# Editing a minibinder against chromophore lyase CpcS/CpeS

The target is chromophore lyase CpcS/CpeS from Calothrix.

Target sequence: MNIEEFFQMSSGKWFAHRTSNDLPNNKSQEAKSEIIIEQLSKDNPEVVKLNHNLETSTSSDLFAIKVNWNDTTKLNQKNVGSSILVLVPNHDNPNEGKLLRQLSNDDKISLGNYKLGADESLTLDIEAGNITSEERIWFASENLRMRVSTVKQANGLSTTAFTTEIRMGVAAKANS

Starting binder: GKSYRLEKVVKRGDVVLHILVDEDNKAILTLFSFKRNRLKVIKMKEPYDIDKSLEKIDEYVEEVQ

Predicted complex (target, then binder):
Amino acid sequence: MNIEEFFQMSSGKWFAHRTSNDLPNNKSQEAKSEIIIEQLSKDNPEVVKLNHNLETSTSSDLFAIKVNWNDTTKLNQKNVGSSILVLVPNHDNPNEGKLLRQLSNDDKISLGNYKLGADESLTLDIEAGNITSEERIWFASENLRMRVSTVKQANGLSTTAFTTEIRMGVAAKANS
Amino acid sequence: GKSYRLEKVVKRGDVVLHILVDEDNKAILTLFSFKRNRLKVIKMKEPYDIDKSLEKIDEYVEEVQ
């Protein structure tokens, strides 16, 4: 599976269950979310805006996705957000490259790298000010997506999260 | 592909286990140790049995520690 196929398979609606652990406080938290992942054209205004942060690269072969989430952990609270990701493949290996990310409520653009490994896992490394993050994402099956993420601050605070993402709206074959 | 449900989340110390069951009643167990930063995925060959799965939880937890 190449990077294009990875993102095509990522598209859709997902239920996510996240367990996280904060250090040094040793606090464990759970969250549930509905996530919508969709591909964007390179001509999308949000993509064009992020693409302006590329210096001299040829960006004709970029990939862009929008991630919308709705945290449903507490039924009486609305916690929604979105982000845009732009992936710019390396010329000699499209399974590796640059990553730009912007949250919908943040004017700052985060820079990073992506790598799709031989094990078909996607690693994202992002830096934003004094915060660094690493995510590893893979498919246990077409409809079951797994994620491990770590966010570290320069002051030694960190959060590690384990997330299972289950595709929603899959038609059941065995209606027996 | 097959649809899945999150049947159960089990916590044992620093380990979280997800029991995921497909439409054919086959389970995938995913375990993560926050202390060890270690992941294990177990694809069960036998039909899912909640009692049998729960009896083995401590064994599975020990395997990621």
């Amino acid at each position: 599976m190449n990077i294009e196929e990875f993102f095509q398979m990522s598209s859709g609606k997902w239920f996510a269950h996240r367990t996280s652990n904060d250090l040094p406080n040793n606090k464990s938290q759970e969250a549930k979310s509905e996530i919508i992942i969709e591909q964007l054209s390179k001509d999308n205004p949000e993509v064009v805006k992020l693409n302006h942060n590329l210096e001299t690269s040829t960006s004709s072969d970029l990939f862009a996705i929008k991630v919308n989430w709705n945290d449903t952990t507490k039924l009486n609270q609305k916690n929604v957000g979105s982000s845009i990701l732009v992936l710019v493949p390396n010329h000699d290996n499209p399974n590796e490259g640059k990553l730009l990310r912007q949250l919908s409520n943040d004017d700052k653009i985060s820079l990073g790298n992506y790598k799709l490994g031989a094990d078909e896992s996607l690693t994202l490394d992002i830096e934003a000010g004094n915060i660094t993050s690493e995510e590893r994402i893979w498919f246990a099956s077409e409809n079951l997506r797994m994620r491990v993420s770590t966010v570290k601050q320069a002051n030694g605070l960190s959060t590690t999260a384990f997330t299972t993402e289950i595709r929603m709206g899959v038609a059941a074959k065995a209606n027996s | 592909g097959k649809s899945y449900r999150l049947e159960k989340v089990v916590k044992r110390g620093d380990v979280v286990l997800h029991i995921l069951v497909d439409e054919d009643n086959k389970a995938i167990l995913t375990l993560f140790s926050f202390k060890r930063n270690r992941l294990k995925v177990i694809k069960m060959k036998e039909p899912y049995d909640i009692d049998k799965s729960l009896e083995k939880i401590d064994e599975y937890v020990e395997e990621v520690q």

Every structure and outcome here is a computational prediction, with nothing measured at the bench.

## Candidate 1: R5V

Once R5V is made, the predicted interaction stays about as strong as in the starting binder, our template. Binder position 5, in the first strand, only grazes target I166 as either arginine or valine, so its length and charge seem to matter little. A backbone hydrogen bond from binder G1 to target E142 disappears at no evident cost. The template keeps R5.

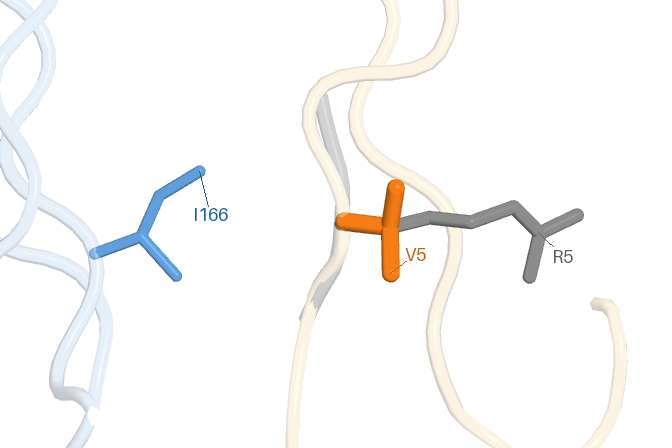
R5V beside target I166, with the old side chain gray, the new one orange and target residues blue. These views use one predicted model apiece and draw its polar contacts as dashes; only those that persist from model to model count as bonds in the text.

## Candidate 2: F34I

Set against the template, the F34I variant is predicted to bind far more weakly. From a binder loop, F34 lies across target T19, S20, N21, T160 and A161. Isoleucine retains only N21, and binder V16 also loses target F162. A broad, flat ring probably spans these target strands in a way that a smaller, branched side chain cannot. F34 stays.

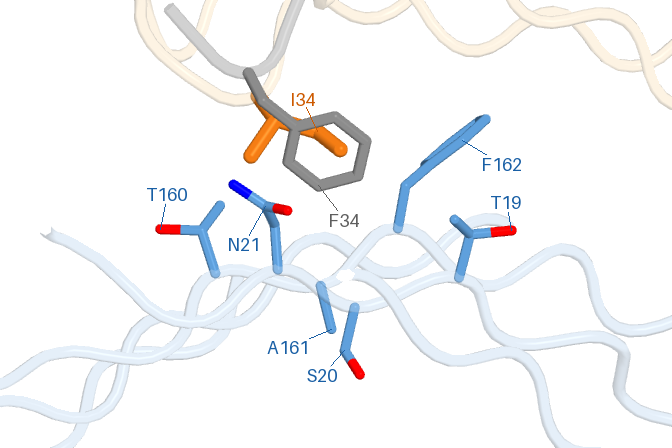
F34I with target T19, S20, N21, T160, A161 and F162.

## Candidate 3: Y4F

With Y4F, the modelled interaction is essentially undisturbed. Y4, in the binder's first strand, hydrogen-bonds to target S141 and rests against S141, N143 and L144. Phenylalanine lacks the hydroxyl and touches only L144, which suggests that the polar contacts add little. The edit is not carried forward.

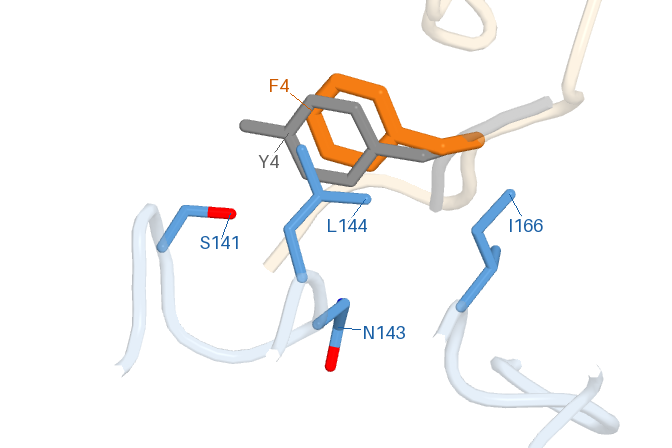
Y4F with target S141, N143, L144 and I166.

## Candidate 4: H18M

Once H18M is made, the predicted interaction is severely undermined. H18, in the binder's second strand, sits against target F162 and T164 and hydrogen-bonds to the latter. Methionine keeps both neighbors and adds target H17, but the hydrogen bond goes, as does the salt bridge between binder K11 and target E30. Extra nonpolar contact apparently cannot replace these polar links. The template keeps H18.

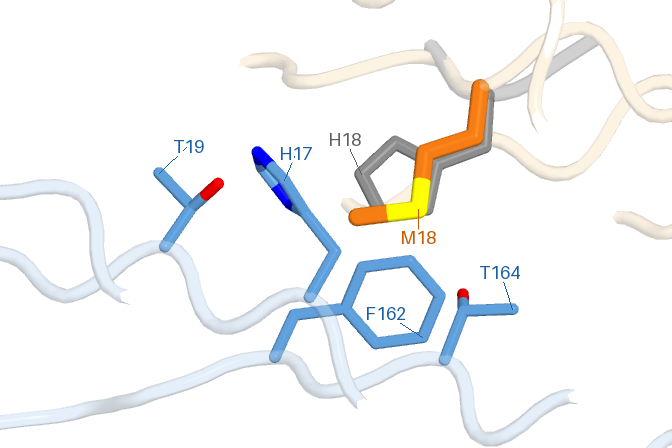
H18M with target H17, T19, F162 and T164.

## Candidate 5: F32L

The F32L variant and the template are expected to bind about equally. F32, in the binder's third strand, meets target V148, T160 and F162. Leucine gives up T160 but still reaches the hydrophobic pair, which may be enough. Elsewhere, binder H18 gains a hydrogen bond to target T19, while binder G1 loses its bond to target E142. The template is unchanged.

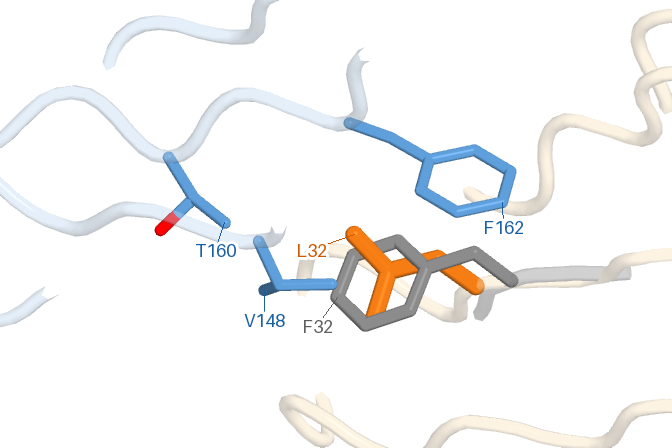
F32L with target V148, T160 and F162.

## Candidate 6: E23I+F34S

Due to E23I+F34S, the computed interaction is weakened. Binder loop residue E23 only skims target A171, A172 and K173, and isoleucine only skims A172. At binder position 34, serine keeps just target N21 from the ring's broad footprint. The bond from binder G1 to target E142 also goes. The missing ring is the likelier cause, though this pair alone cannot separate the edits. Neither is kept.

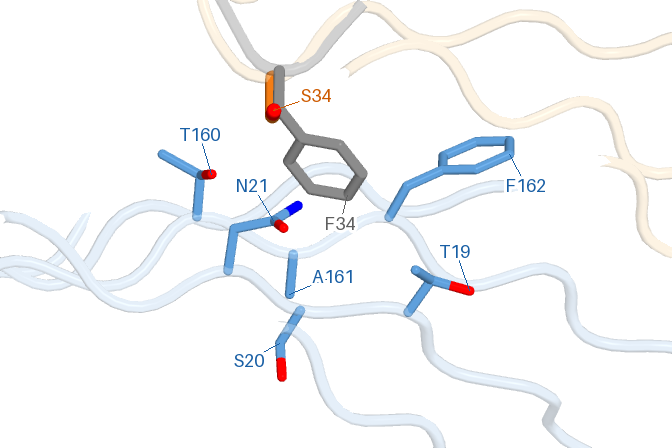
F34S with target T19, S20, N21, T160, A161 and F162.

## Candidate 7: F34S

Once F34S is made alone, the predicted interaction is greatly weakened. The serine hardly reaches target N21 and T160, and a new hydrogen bond from binder K43 to the backbone of target A140 does not compensate. Removing the ring is therefore enough to do harm. The contacts do not explain why the loss is milder alongside E23I. F34 stays.

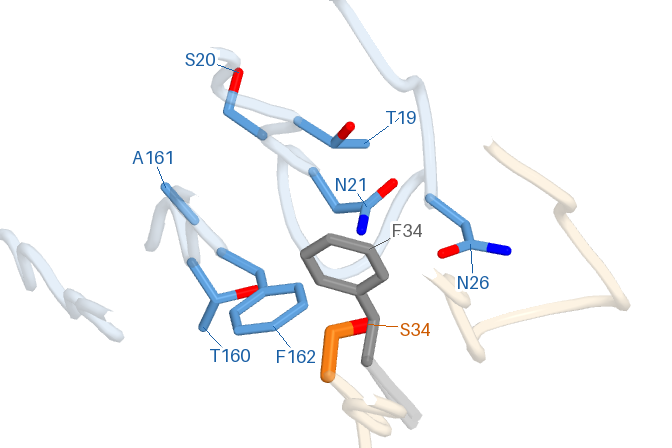
F34S with target T19, S20, N21, N26, T160, A161 and F162.

## Candidate 8: L39T

Compared with the template, the L39T variant is predicted to bind more tightly. L39, in the binder's fourth strand, touches target W138 and F162, whereas the smaller threonine touches only W138.

The gains appear nearby: binder I28 meets target L144, binder T30 hydrogen-bonds to target T164, and binder V41 reaches target A140. In exchange, binder G1 loses its backbone bond to target N143, and binder Y4 and F34 slip away from target S141 and A161, respectively. A shorter side chain may let the binder's sheet settle differently, so it pays to look beyond the edited residue. This candidate becomes the template.

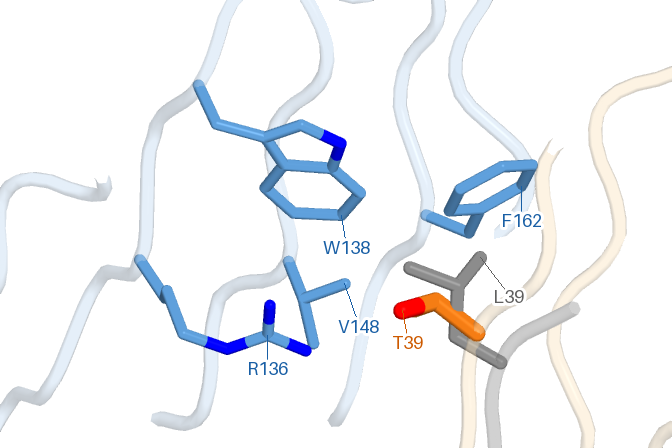
L39T with target R136, W138, V148 and F162.

## Candidate 9: Y4F

Y4F leaves the modelled interaction undisturbed on the template carrying T39. Here binder Y4 lies against target N143 and L144, with no hydrogen bond to S141. Phenylalanine again keeps only L144, and the hydroxyl again looks dispensable. With no advantage to the swap, Y4 remains.

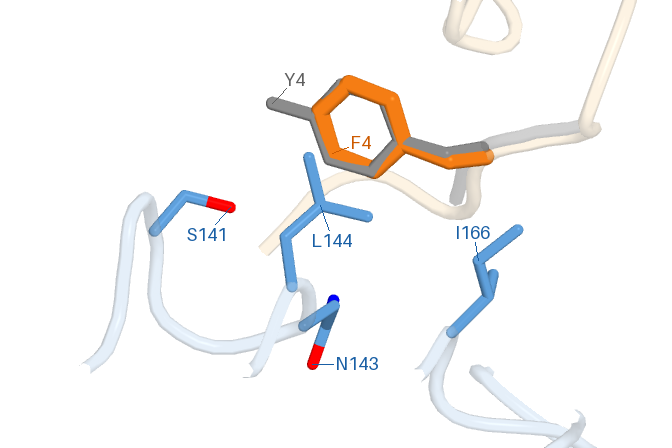
Y4F near target S141, N143, L144 and I166.

## Candidate 10: E23S

Once E23S is made, predicted binding is preserved at about the template's level. Neither glutamate nor serine at this binder loop position has a lasting contact with the target, which fits the neutral result. Binder Y4 regains its hydrogen bond to target S141 without clear benefit. The edit is set aside.

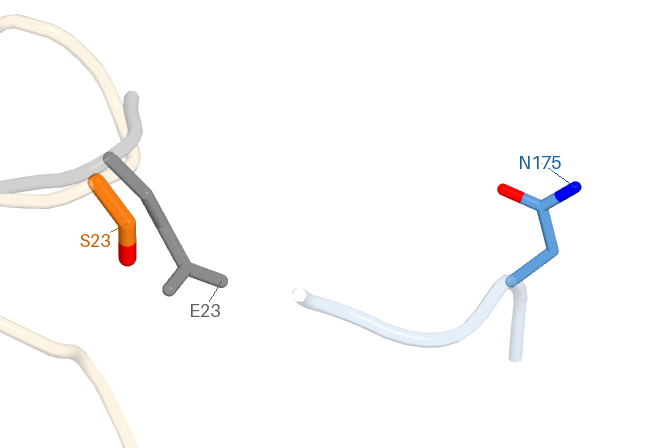
E23S with target N175.

## Candidate 11: T30S+E62K

Against the template, the T30S+E62K variant is expected to bind more tightly. In the binder's third strand, S30 keeps threonine's contacts with target M146 and F162 but loses the hydrogen bond to T164. Position 62, in the binder's helix, has no stable target contact with either charge.

Elsewhere, binder Y4 and H18 gain hydrogen bonds to target S141 and T19, respectively, while binder V41 leaves target A140. Removing a methyl group may give neighbors room to adjust, or the charge reversal may act indirectly, but neither edit can be credited alone. Both enter the template, joining L39T.

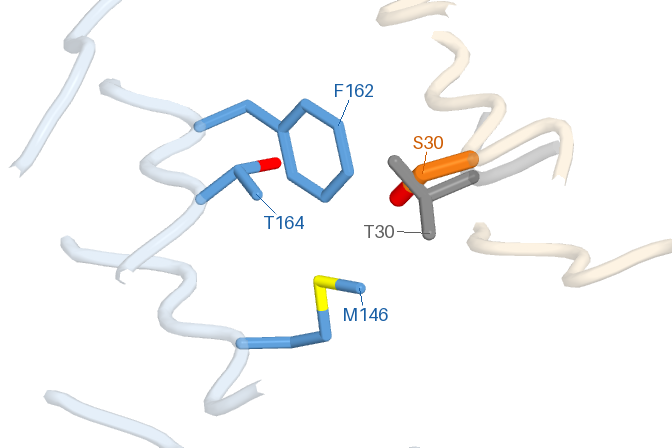
T30S with target M146, F162 and T164.

## Candidate 12: K2R+Y4F

With K2R+Y4F, the computed interaction is about the same. Binder loop position 2 bonds to target N143 through the backbone, a link that arginine preserves. At binder position 4, phenylalanine loses the hydrogen bond to target S141 and the contact with N143, but holds on to L144 as before. Neither edit is adopted.

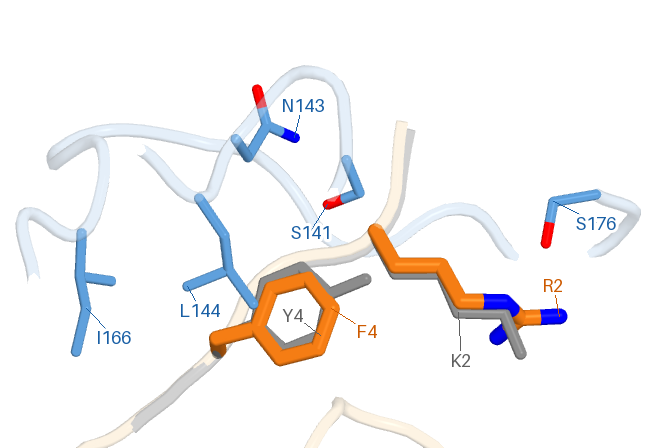
K2R+Y4F with target S141, N143, L144, I166 and S176.

## Candidate 13: F32V

Once F32V is made, the predicted interaction is sharply undermined. Valine retains target F162 but loses V148 and T160. Binder F34 also shifts its contacts, gaining target A161 and F162 and losing S20. Leucine, tolerated at position 32 on an earlier template, still reaches target V148, so valine is probably too short despite being hydrophobic. The template keeps F32.

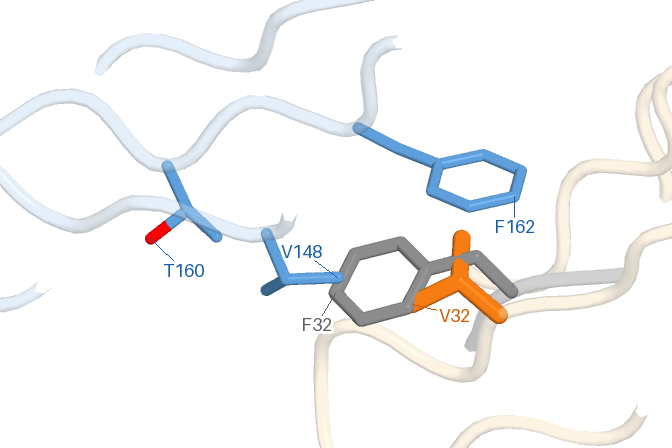
F32V with target V148, T160 and F162.

## Candidate 14: K43E

The K43E variant is predicted to bind more weakly than the template. K43, in the binder's fourth strand, only brushes target A140, and glutamate makes no persistent contact. So small a change in contacts does not explain the outcome. Repulsion from target E142 is conceivable, but remains a guess. K43 stays.

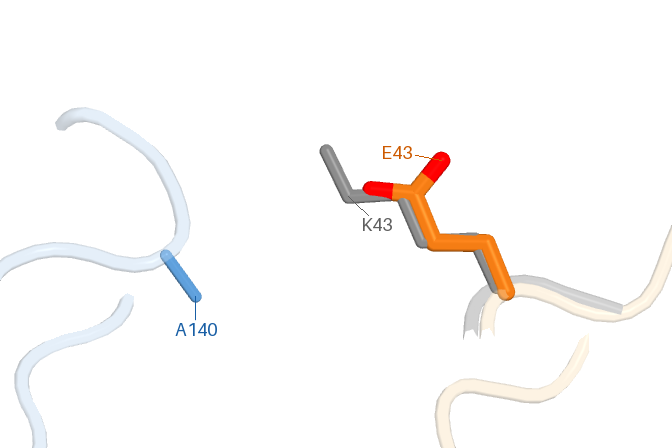
K43E with target A140.

## Candidate 15: K11Y+F34S

Due to K11Y+F34S, the modelled interaction is undermined. K11, in the binder's first strand, hydrogen-bonds to target S28 and forms a salt bridge with target E30. Tyrosine trades these for contact with target T19 and E30 and a hydrogen bond to E30. Serine at binder position 34 again keeps only target N21. F34S could account for the loss, given its effect alone, while the contribution of K11Y is unresolved. Neither edit is kept.

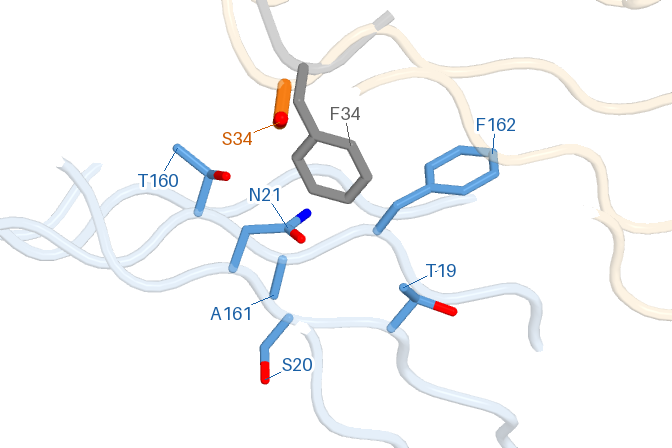
F34S beside target T19, S20, N21, T160, A161 and F162.

## The resulting design

The best design is candidate 11, which carries L39T+T30S+E62K. It is predicted to bind far better than the start, and its interface is modelled with confidence.

Final binder: GKSYRLEKVVKRGDVVLHILVDEDNKAILSLFSFKRNRTKVIKMKEPYDIDKSLEKIDEYVKEVQ

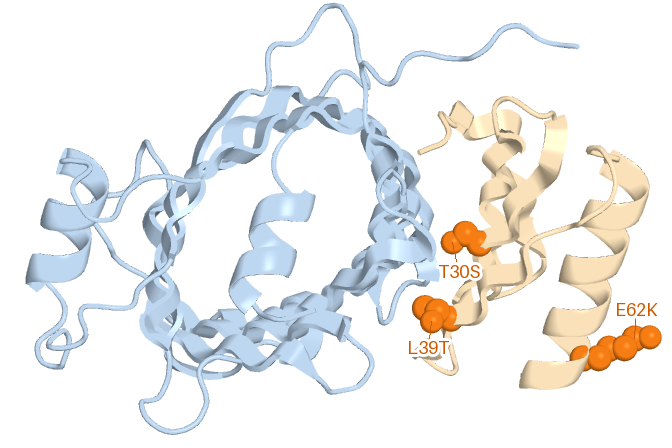
The final complex, with the target pale blue, the binder pale orange and side chains that differ from the start as orange spheres.

## What this target wants from a binder

The predictions favor a binder sheet that covers the hydrophobic target residues L144, M146, V148 and F162, using binder V16, H18, L20, I28, S30 and F32. Position 32 needs a nonpolar side chain long enough to reach target V148, such as phenylalanine or leucine. Position 34 does best with phenylalanine spanning target T19 to N21 and T160. Position 18 favors histidine, which hydrogen-bonds to target T19 and T164.

Smaller can be better too: the predictions prefer threonine to leucine at binder position 39, beside target W138, and favor S30 and K62 as a pair. Around the edge, either tyrosine or phenylalanine at binder position 4 covers target L144, and binder K11 pairs with target E30, though that link is never tested alone. Binder positions 2, 5 and 23 appear tolerant.

The changes to avoid, by these predictions, are replacing the F34 ring with isoleucine or serine, shortening F32 to valine, exchanging H18 for methionine and reversing the charge of K43.